The starting design is a nanobody (VHH) modelled against a DUF1844 domain-containing protein from Myxococcota, lying across its helices and neighbouring loops.

Target sequence: MAEQSVALGPVDFSTHVLSLASTALIAIGKMPAPDGEPHPVDLETGRHLIDVLGMLEVKTKGNLDEAESKLLGSLIYDLRVAFVDAQKTHGAT

Starting nanobody: QLQLVESGGGLVQAGGSMRLSCAASRNLRYVSMGWHRQAPGKQRELVAKIIVELIYYADSVKGRFTISRDNTKNTVYLQMNSLKVEDTAVYYCAADFPMYGATYWGQGTQVTVSS

Modelled complex:
Amino acid sequence: MAEQSVALGPVDFSTHVLSLASTALIAIGKMPAPDGEPHPVDLETGRHLIDVLGMLEVKTKGNLDEAESKLLGSLIYDLRVAFVDAQKTHGAT
Amino acid sequence: QLQLVESGGGLVQAGGSMRLSCAASRNLRYVSMGWHRQAPGKQRELVAKIIVELIYYADSVKGRFTISRDNTKNTVYLQMNSLKVEDTAVYYCAADFPMYGATYWGQGTQVTVSS
């Protein structure tokens, strides 16, 4: 099995918020983790990450370019929809 | 586990065109995807990156290369036009998971541009 490189690329705002969003999706069972290992659904962690993104939207108001602002807003919307669905699927147990 | 497989490389004359493909083992809509290249004796450099609908290009390829994604096929493409000898490199597809401390790479595909 070929071993992958773990070197990280440059830091930028869009990559960071996308990473938070994908981590939230993994936490709520809407996206598989990249390592292929089982991860139990954790709605509390998912909610926390979505709240972090909401906080970032407030704190960055007036400091994002148009593309960054549009990305962040669309991610928050998508995550809120996904979270409601995850609650219906996993929250009853 | 996530797997990335590049294809489409080869030999092409300067001024020519080539399209690279990166097939993923799963949907990566919410993952930063990119193409990097490494010429002999050089450091690997980012060529193009796609973040949902946001696209970045290195200055050296702007106007000549186009990154795109087909989420129904879990595939990212790099269309390379007006190729130059300087574009000769191994091209790697990458998926970034910074919160997991990892970038997942394909094995690379050789692109050779002859004069």
């Amino acid at each position: 099995m070929a071993e992958q490189s773990v070197a990280l690329g440059p830091v930028d705002f869009s990559t960071h918020v996308l990473s938070l969003a994908s981590t939230a999706l993994i936490a709520i069972g809407k996206m598989p983790a990249p390592d292929g290992e089982p991860h139990p659904v954790d709605l509390e962690t998912g909610r926390h990450l979505i709240d972090v993104l909401g906080m970032l939207e407030v704190k960055t108001k007036g400091n994002l370019d148009e593309a960054e602002s549009k990305l962040l807003g669309s991610l928050i919307y998508d995550l809120r929809v996904a979270f409601v669905d995850a609650q219906k699927t996993h929250g009853a147990t | 586990q996530l797997q990335l497989v590049e294809s489409g490389g080869g030999l092409v004359q300067a001024g020519g065109s080539m399209r690279l493909s990166c097939a993923a083992s799963r949907n990566l809509r919410y993952v930063s995807m990119g193409w990097h290249r490494q010429a002999p004796g050089k450091q690997r450099e980012l060529v193009a990156k796609i973040i949902v609908e946001l696209i970045y290009y290195a200055d050296s390829v702007k106007g000549r290369f186009t990154i795109s994604r087909d989420n129904t096929k879990n595939t990212v493409y790099l269309q390379m036009n007006s190729l130059k000898v300087e574009d000769t490199a191994v091209y790697y597809c990458a998926a970034d998971f910074p919160m997991y401390g990892a970038t997942y790479w394909g094995q690379g595909t050789q692109v050779t541009v002859s004069s």

Numbering is sequential along each chain and follows no antibody scheme. In the binder's CDR1, Y30 rests on target L18, L25 and L75 and hydrogen-bonds to D78. In CDR2, K49 forms a salt bridge with target D12, while binder I51, V52 and L54 cover helical surface that includes target L18 and L71. CDR3 meets target S19, L20, I26 and P34, and binder L2 and R26 hydrogen-bond to the target's loop backbone at P34 and A33.

All structures and binding effects here are computed, and experiments would be needed to confirm them. Each design is made from, and compared with, the best so far, called the reference.

## Design 1: positions 32, 52, 56 and 98

What happens when the binder changes S to P at position 32, V to Y at 52, Y to D at 56 and P to L at 98? Beforehand, S32 grazes target T15 and L18, V52 touches target L71, Y56 has no stable contact, and P98 rests on target S19.

Predicted binding is improved, and this becomes the reference. Binder Y52 spans target L18, L71 and L75 and hydrogen-bonds to D78, while binder P32 settles against target T15 and L18. Binder L98 makes only light contact, and K49 and M99 lose hydrogen bonds to target T15 and S19. Fuller coverage of the leucines may explain the gain, but no mutation can be credited alone.

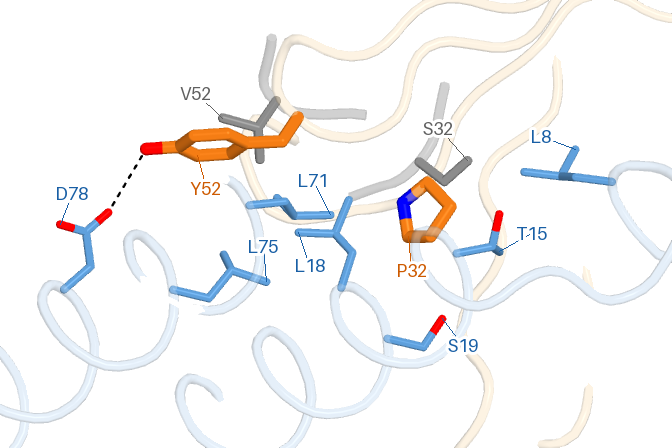
V to Y at 52 and S to P at 32, with old side chains gray, new ones orange and target residues, including T15, L18, L71 and D78, blue. Here and below, any dashes link polar atoms that lie close in one sampled model; the text follows the consensus of the predictions, so the two can differ.

## Design 2: position 30

Binder Y30 lies against target L18, S22, L25 and L75 and hydrogen-bonds to D78. What does Y to I at position 30 do?

The mutation is computed to be strongly unfavorable, and the reference stands. No reliable bound arrangement emerges. Isoleucine remains hydrophobic but lacks tyrosine's reach and hydroxyl, so it probably suits this partly polar site poorly.

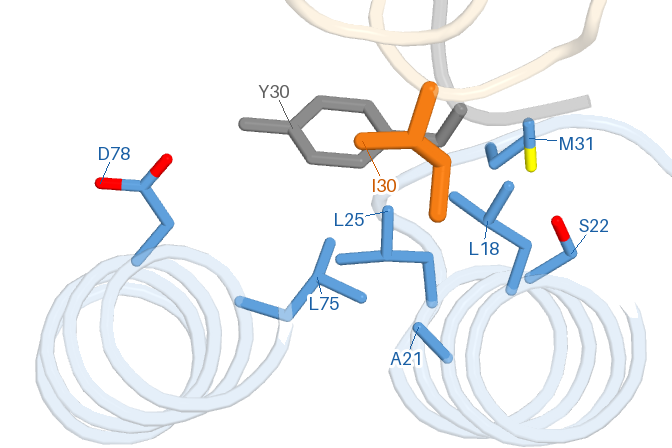
Y to I at 30, near target L18, L25, L75 and D78.

## Design 3: positions 51, 97, 101 and 103

How does the binder fare with I to F at position 51, F to Y at 97, G to S at 101 and T to M at 103? Its I51 contacts target S14, T15 and L18, and its F97 contacts target I26, M31 and P34. Its G101 skims target S5, and its T103 hydrogen-bonds to the backbone of target V6.

This design is far less likely to bind, by the model, and is dropped. Its placement is too uncertain to assign contacts. A ring at 51 might crowd the helix, though any of the mutations could contribute.

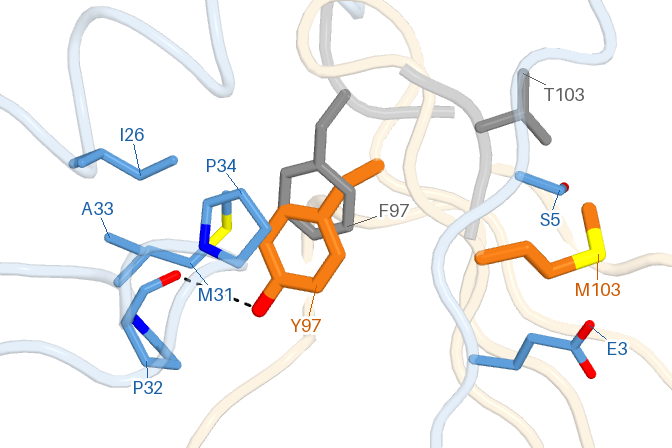
F to Y at 97 and T to M at 103, with target S5, I26, M31 and P34.

## Design 4: position 32

Binder P32 sits against target T15 and L18. What follows from P to F at position 32?

Predicted binding is sharply reduced, so proline stays. The complex cannot be modelled with confidence. A spot that accommodates serine or proline plausibly lacks room for a phenyl ring.

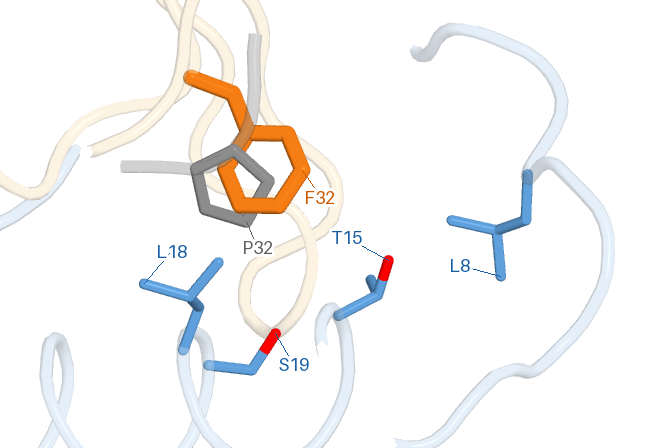
P to F at 32, beside target L8, T15, L18 and S19.

## Design 5: positions 53 and 55

Neither E53 nor I55 of the binder touches the target consistently. What is the effect of E to D at position 53 with I to T at 55?

The pair is predicted to be beneficial and joins the reference. Neither new residue makes steady contact. Elsewhere, binder K49 gains packing against target L8, and binder Y100 leaves target P34. These shifts do not clearly explain the gain.

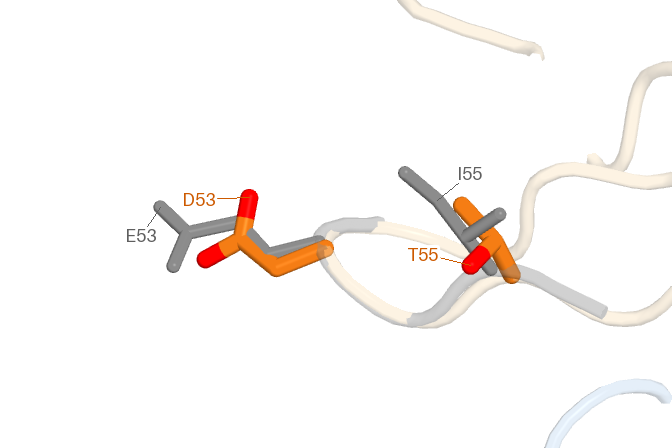
E to D at 53 and I to T at 55, with no target residue near enough to draw.

## Design 6: position 97

Binder F97 meets target I26, M31 and P34. How does F to Y at position 97 fare alone?

It is predicted to be neutral and is not kept. Y97 retains only target P34, and binder V31 loses target M31. The hydroxyl appears tolerable, which suggests that this mutation alone does not account for design 3.

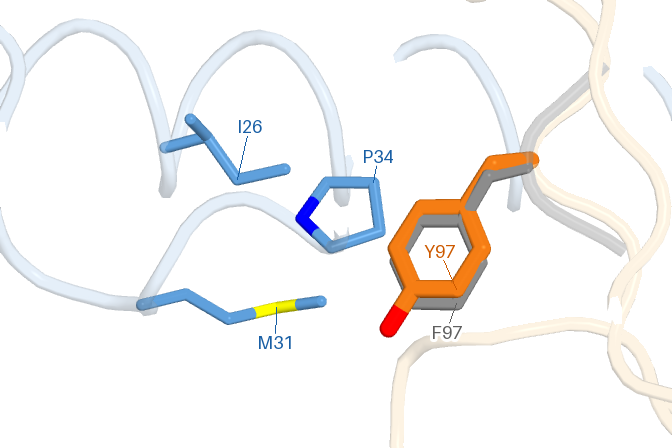
F to Y at 97, near target I26, M31 and P34.

## Design 7: positions 30, 32, 99 and 103

What comes of Y to N at position 30, P to T at 32, M to L at 99 and T to Y at 103? Binder Y30 bridges the target's leucines and D78, and binder P32 touches target T15 and L18. Binder M99 covers target S19, L20 and T23, while T103 brushes target S5 and V6.

Predicted binding is about unchanged, and the reference stays. N30 keeps only target L25, T32 keeps target T15, and L99 keeps target S19 and L20. Y103 reaches target L8, and binder Q1 and Q43 also gain contacts. These additions may offset the losses, or polar asparagine may be tolerable at 30, but the combination cannot separate the two explanations.

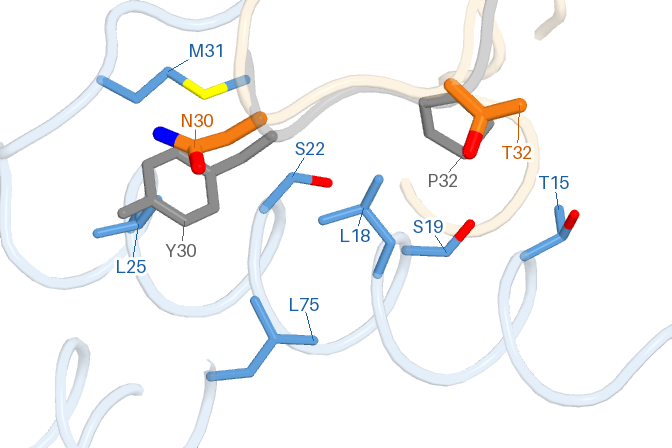
Y to N at 30 and P to T at 32, with target T15, L18, L25 and L75.

## Design 8: position 102

Binder A102 has no lasting target contact. What does A to L at position 102 bring?

The mutation is computed to be neutral and is left behind. Leucine only grazes target A2, E3, S5 and P34. Binder Y104 gains a hydrogen bond to the backbone of target P34 as binder L2 loses its own, so contacts seem to be traded without net benefit.

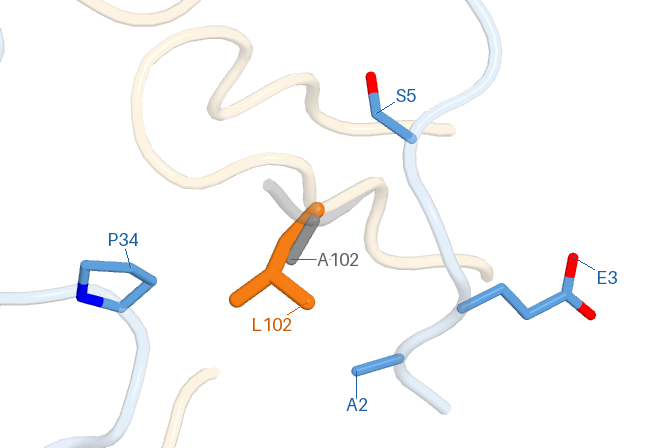
A to L at 102, near target A2, E3, S5 and P34.

## Design 9: positions 26 and 30

Binder R26 rests on target P32 and hydrogen-bonds to the backbone of A33, while binder Y30 engages the target's leucines and D78. What results from R to K at position 26 with Y to E at 30?

The pair is predicted to be highly deleterious and is discarded. The model finds no dependable placement. Glutamate would put negative charge near target D78 and the leucines, a likely mismatch, although lysine's share is unknown.

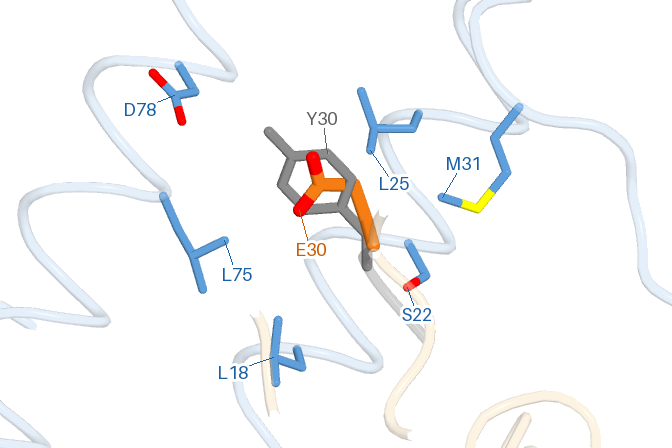
Y to E at 30, with target L18, L25, L75 and D78.

## Design 10: position 30

With binder Y30 still spanning target L18, S22, L25, L75 and D78, how does Y to V at position 30 compare?

Predicted binding is greatly reduced, and tyrosine remains. The bound geometry is uncertain. Like isoleucine, valine is branched near the backbone and nonpolar, so it probably replaces neither the ring's packing nor its hydrogen bond.

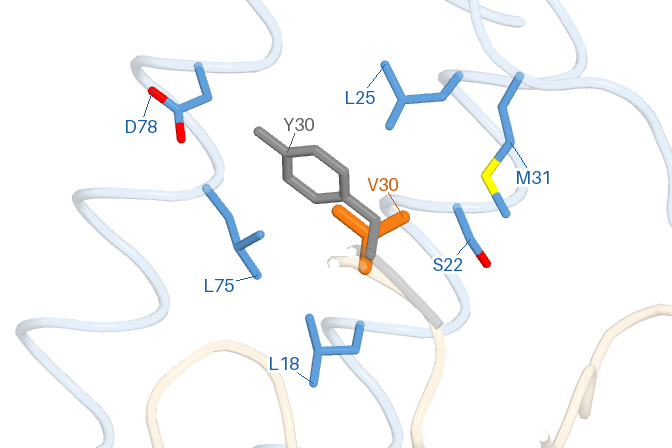
Y to V at 30, near target L18, S22, L25 and D78.

## Design 11: position 52

Binder Y52 covers target L18, L71 and L75 and hydrogen-bonds to D78. What happens with Y to D at position 52?

The mutation is computed to be unfavorable and is not retained. D52 touches only target L71, and binder Y30 loses its packing against target D78. A short, charged side chain likely leaves the leucines exposed and may repel that aspartate.

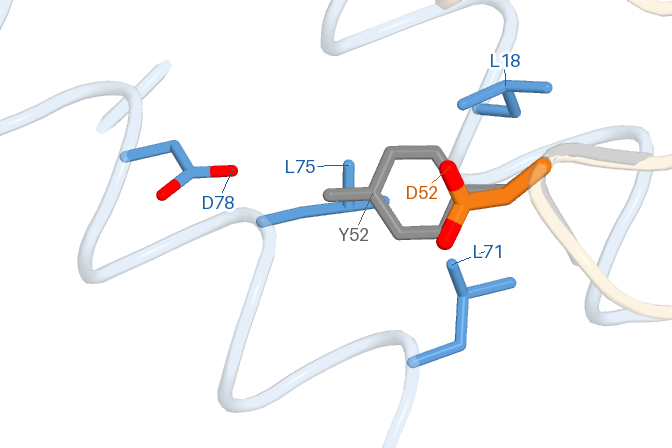
Y to D at 52, with target L18, L71, L75 and D78.

## Design 12: position 96

Binder D96 lies against target L8. What does D to V at position 96 change?

The design is more likely to bind, by the model, and becomes the reference. Valine also contacts target L8, while binder H36 gains packing with target A7 and binder L98 with target S19. Replacing a carboxylate beside leucine with a similarly sized nonpolar group probably avoids the cost of shielding a charge from water.

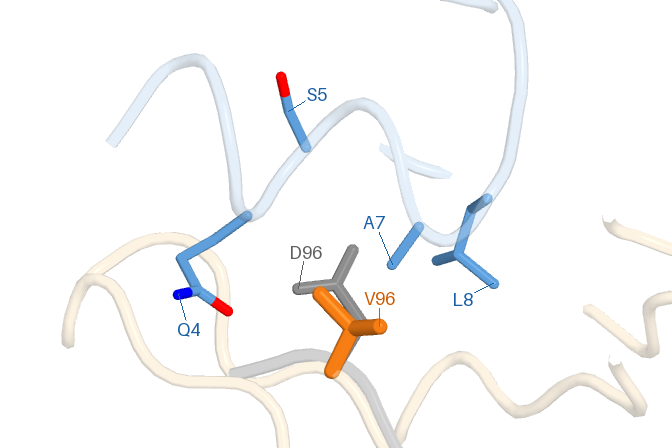
D to V at 96, near target Q4, S5, A7 and L8.

## Design 13: positions 31 and 101

Binder V31 touches target M31, and binder G101 has no stable partner. What follows from V to Y at position 31 with G to N at 101?

The pair is computed to be strongly unfavorable and is dropped. Y31 keeps target M31, adds target S22 and hydrogen-bonds to the backbone of target P32, while binder R26 loses its bond there. N101 merely skims target Q4. The larger ring may disturb CDR1 despite its added contacts, but neither mutation is isolated.

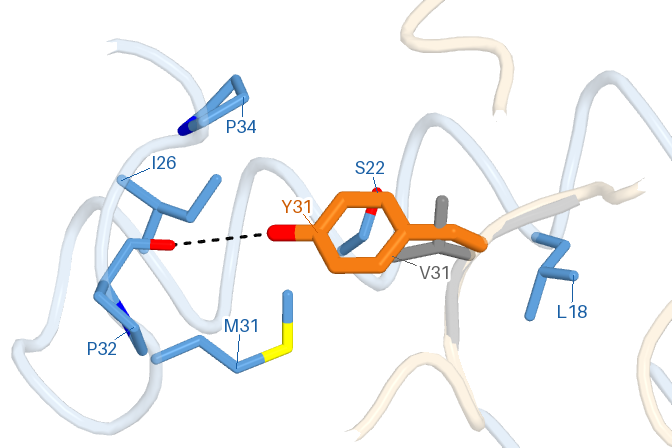
V to Y at 31, with target S22, M31, P32 and P34.

## Design 14: position 49

Binder K49 forms a salt bridge with target D12, lies along target L8 and hydrogen-bonds to its backbone. How does K to F at position 49 fare?

It is predicted to be severely deleterious, so lysine stays. No trustworthy complex results. Phenylalanine can supply neither the charge nor the side-chain hydrogen bond, which is the likely cause.

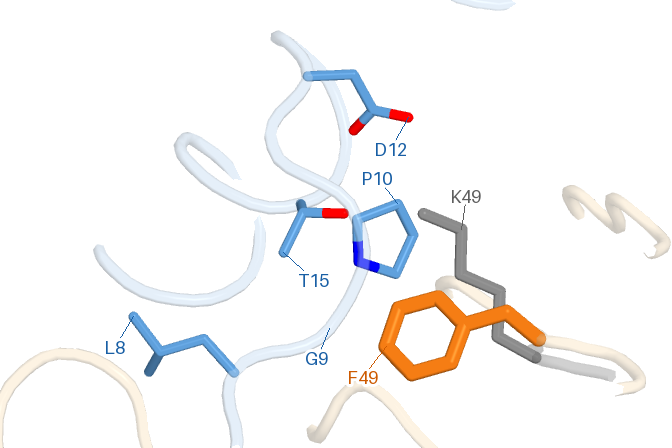
K to F at 49, near target L8, D12 and T15.

## Design 15: positions 52 and 101

Binder Y52 contacts target L18, L71, L75 and D78, whereas G101 has no steady contact. What comes of Y to F at position 52 with G to R at 101?

Predicted binding is essentially unchanged, and the reference holds. F52 keeps the leucine contacts without the hydrogen bond, and R101 only brushes target M1 and Q4. The ring seems to matter more than the hydroxyl at 52.

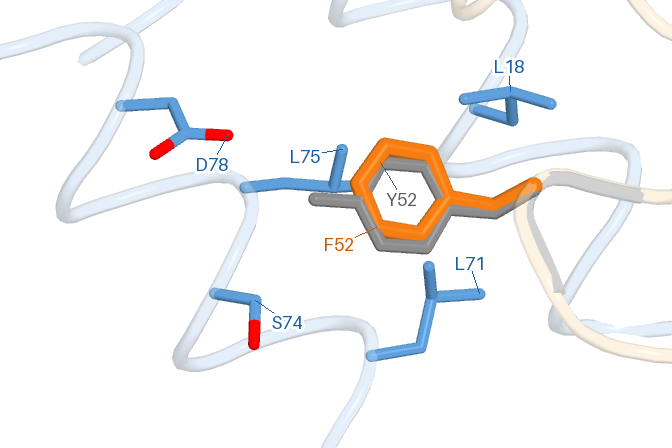
Y to F at 52, with target L18, L71, L75 and D78.

## Design 16: position 30

Binder Y30 touches target L18, S22, L25, L75 and D78. What is the effect of Y to L at position 30?

The design is much less likely to bind, by the model, and is set aside. Leucine retains target L18, S22 and L25 but misses L75 and D78, and binder R26 loses its bond to the backbone of target P32. Hydrophobic contact with only part of this site appears insufficient.

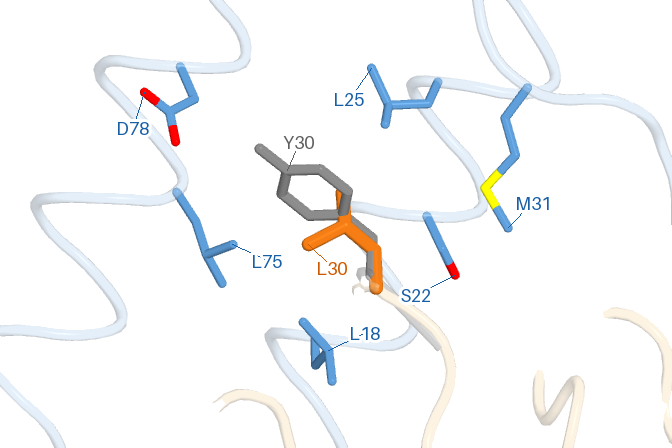
Y to L at 30, near target L18, S22, L25, L75 and D78.

## Design 17: positions 52 and 98

Binder Y52 meets the target's leucines and D78, and binder L98 rests on target S19. What results from Y to F at position 52 with L to Q at 98?

The pair is predicted to be neutral and is not carried forward. F52 again covers target L18, L71 and L75, while Q98 lightly touches target T15, H16 and S19. This supports a dispensable hydroxyl at 52 and suggests some latitude at 98.

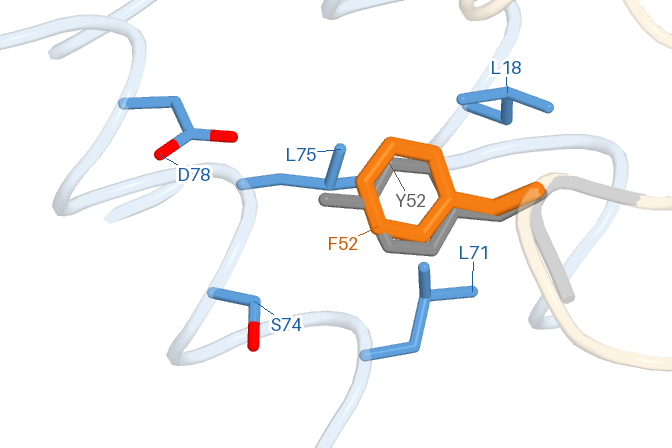
Y to F at 52, beside target L18, L71, S74, L75 and D78.

## Design 18: position 51

Binder I51 sits on target S14, T15 and L18. What does I to L at position 51 do?

Predicted binding is about unchanged, and isoleucine stays. Leucine touches the same residues, although binder Y52 loses target L18. Similar size and hydrophobicity probably make the two isomers interchangeable here.

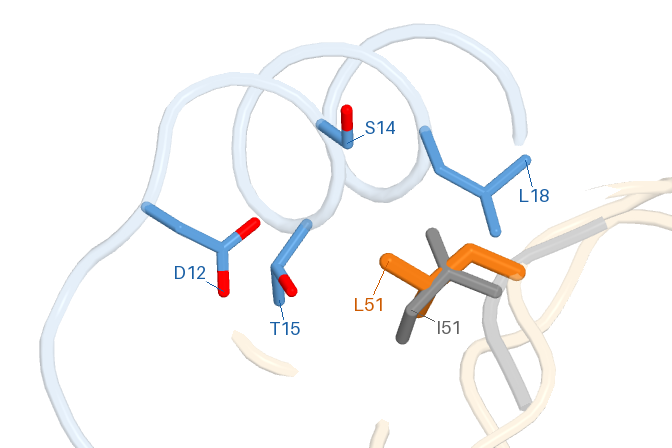
I to L at 51, with target D12, S14, T15 and L18.

## The best design and what the predictions favor

Design 12 is the best overall, with a confidently modelled interface and predicted binding far better than at the start. It carries S to P at 32, V to Y at 52, E to D at 53, I to T at 55, Y to D at 56, D to V at 96 and P to L at 98.

Final nanobody: QLQLVESGGGLVQAGGSMRLSCAASRNLRYVPMGWHRQAPGKQRELVAKIIYDLTDYADSVKGRFTISRDNTKNTVYLQMNSLKVEDTAVYYCAAVFLMYGATYWGQGTQVTVSS

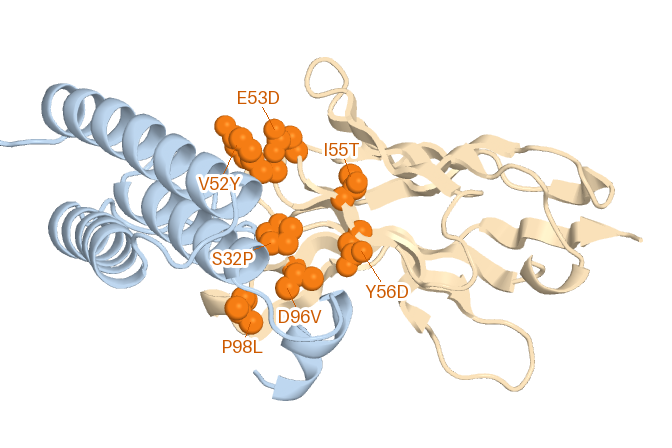
The final complex, with the target pale blue, the binder pale orange and side chains that differ from the start as orange spheres.

The predictions favor aromatic rings over the target's leucine-rich helical surface. Tyrosine at binder position 30 reaches target L75 and D78, and either tyrosine or phenylalanine serves at 52. They also favor lysine at 49, opposite target D12, and nonpolar valine at 96, against target L8. Around these, the binder does well with a compact residue at 32, isoleucine or leucine at 51, and an aromatic ring at 97 against target P34.

The predictions disfavor aliphatic replacements at binder position 30, phenylalanine at 32 or 49, and aspartate at 52 or 96. Glutamate at 30 and large rings at 31 or 51 also warrant caution, although they appear only alongside other mutations. Larger side chains at 101 or 102, which only graze the target, bring no predicted benefit.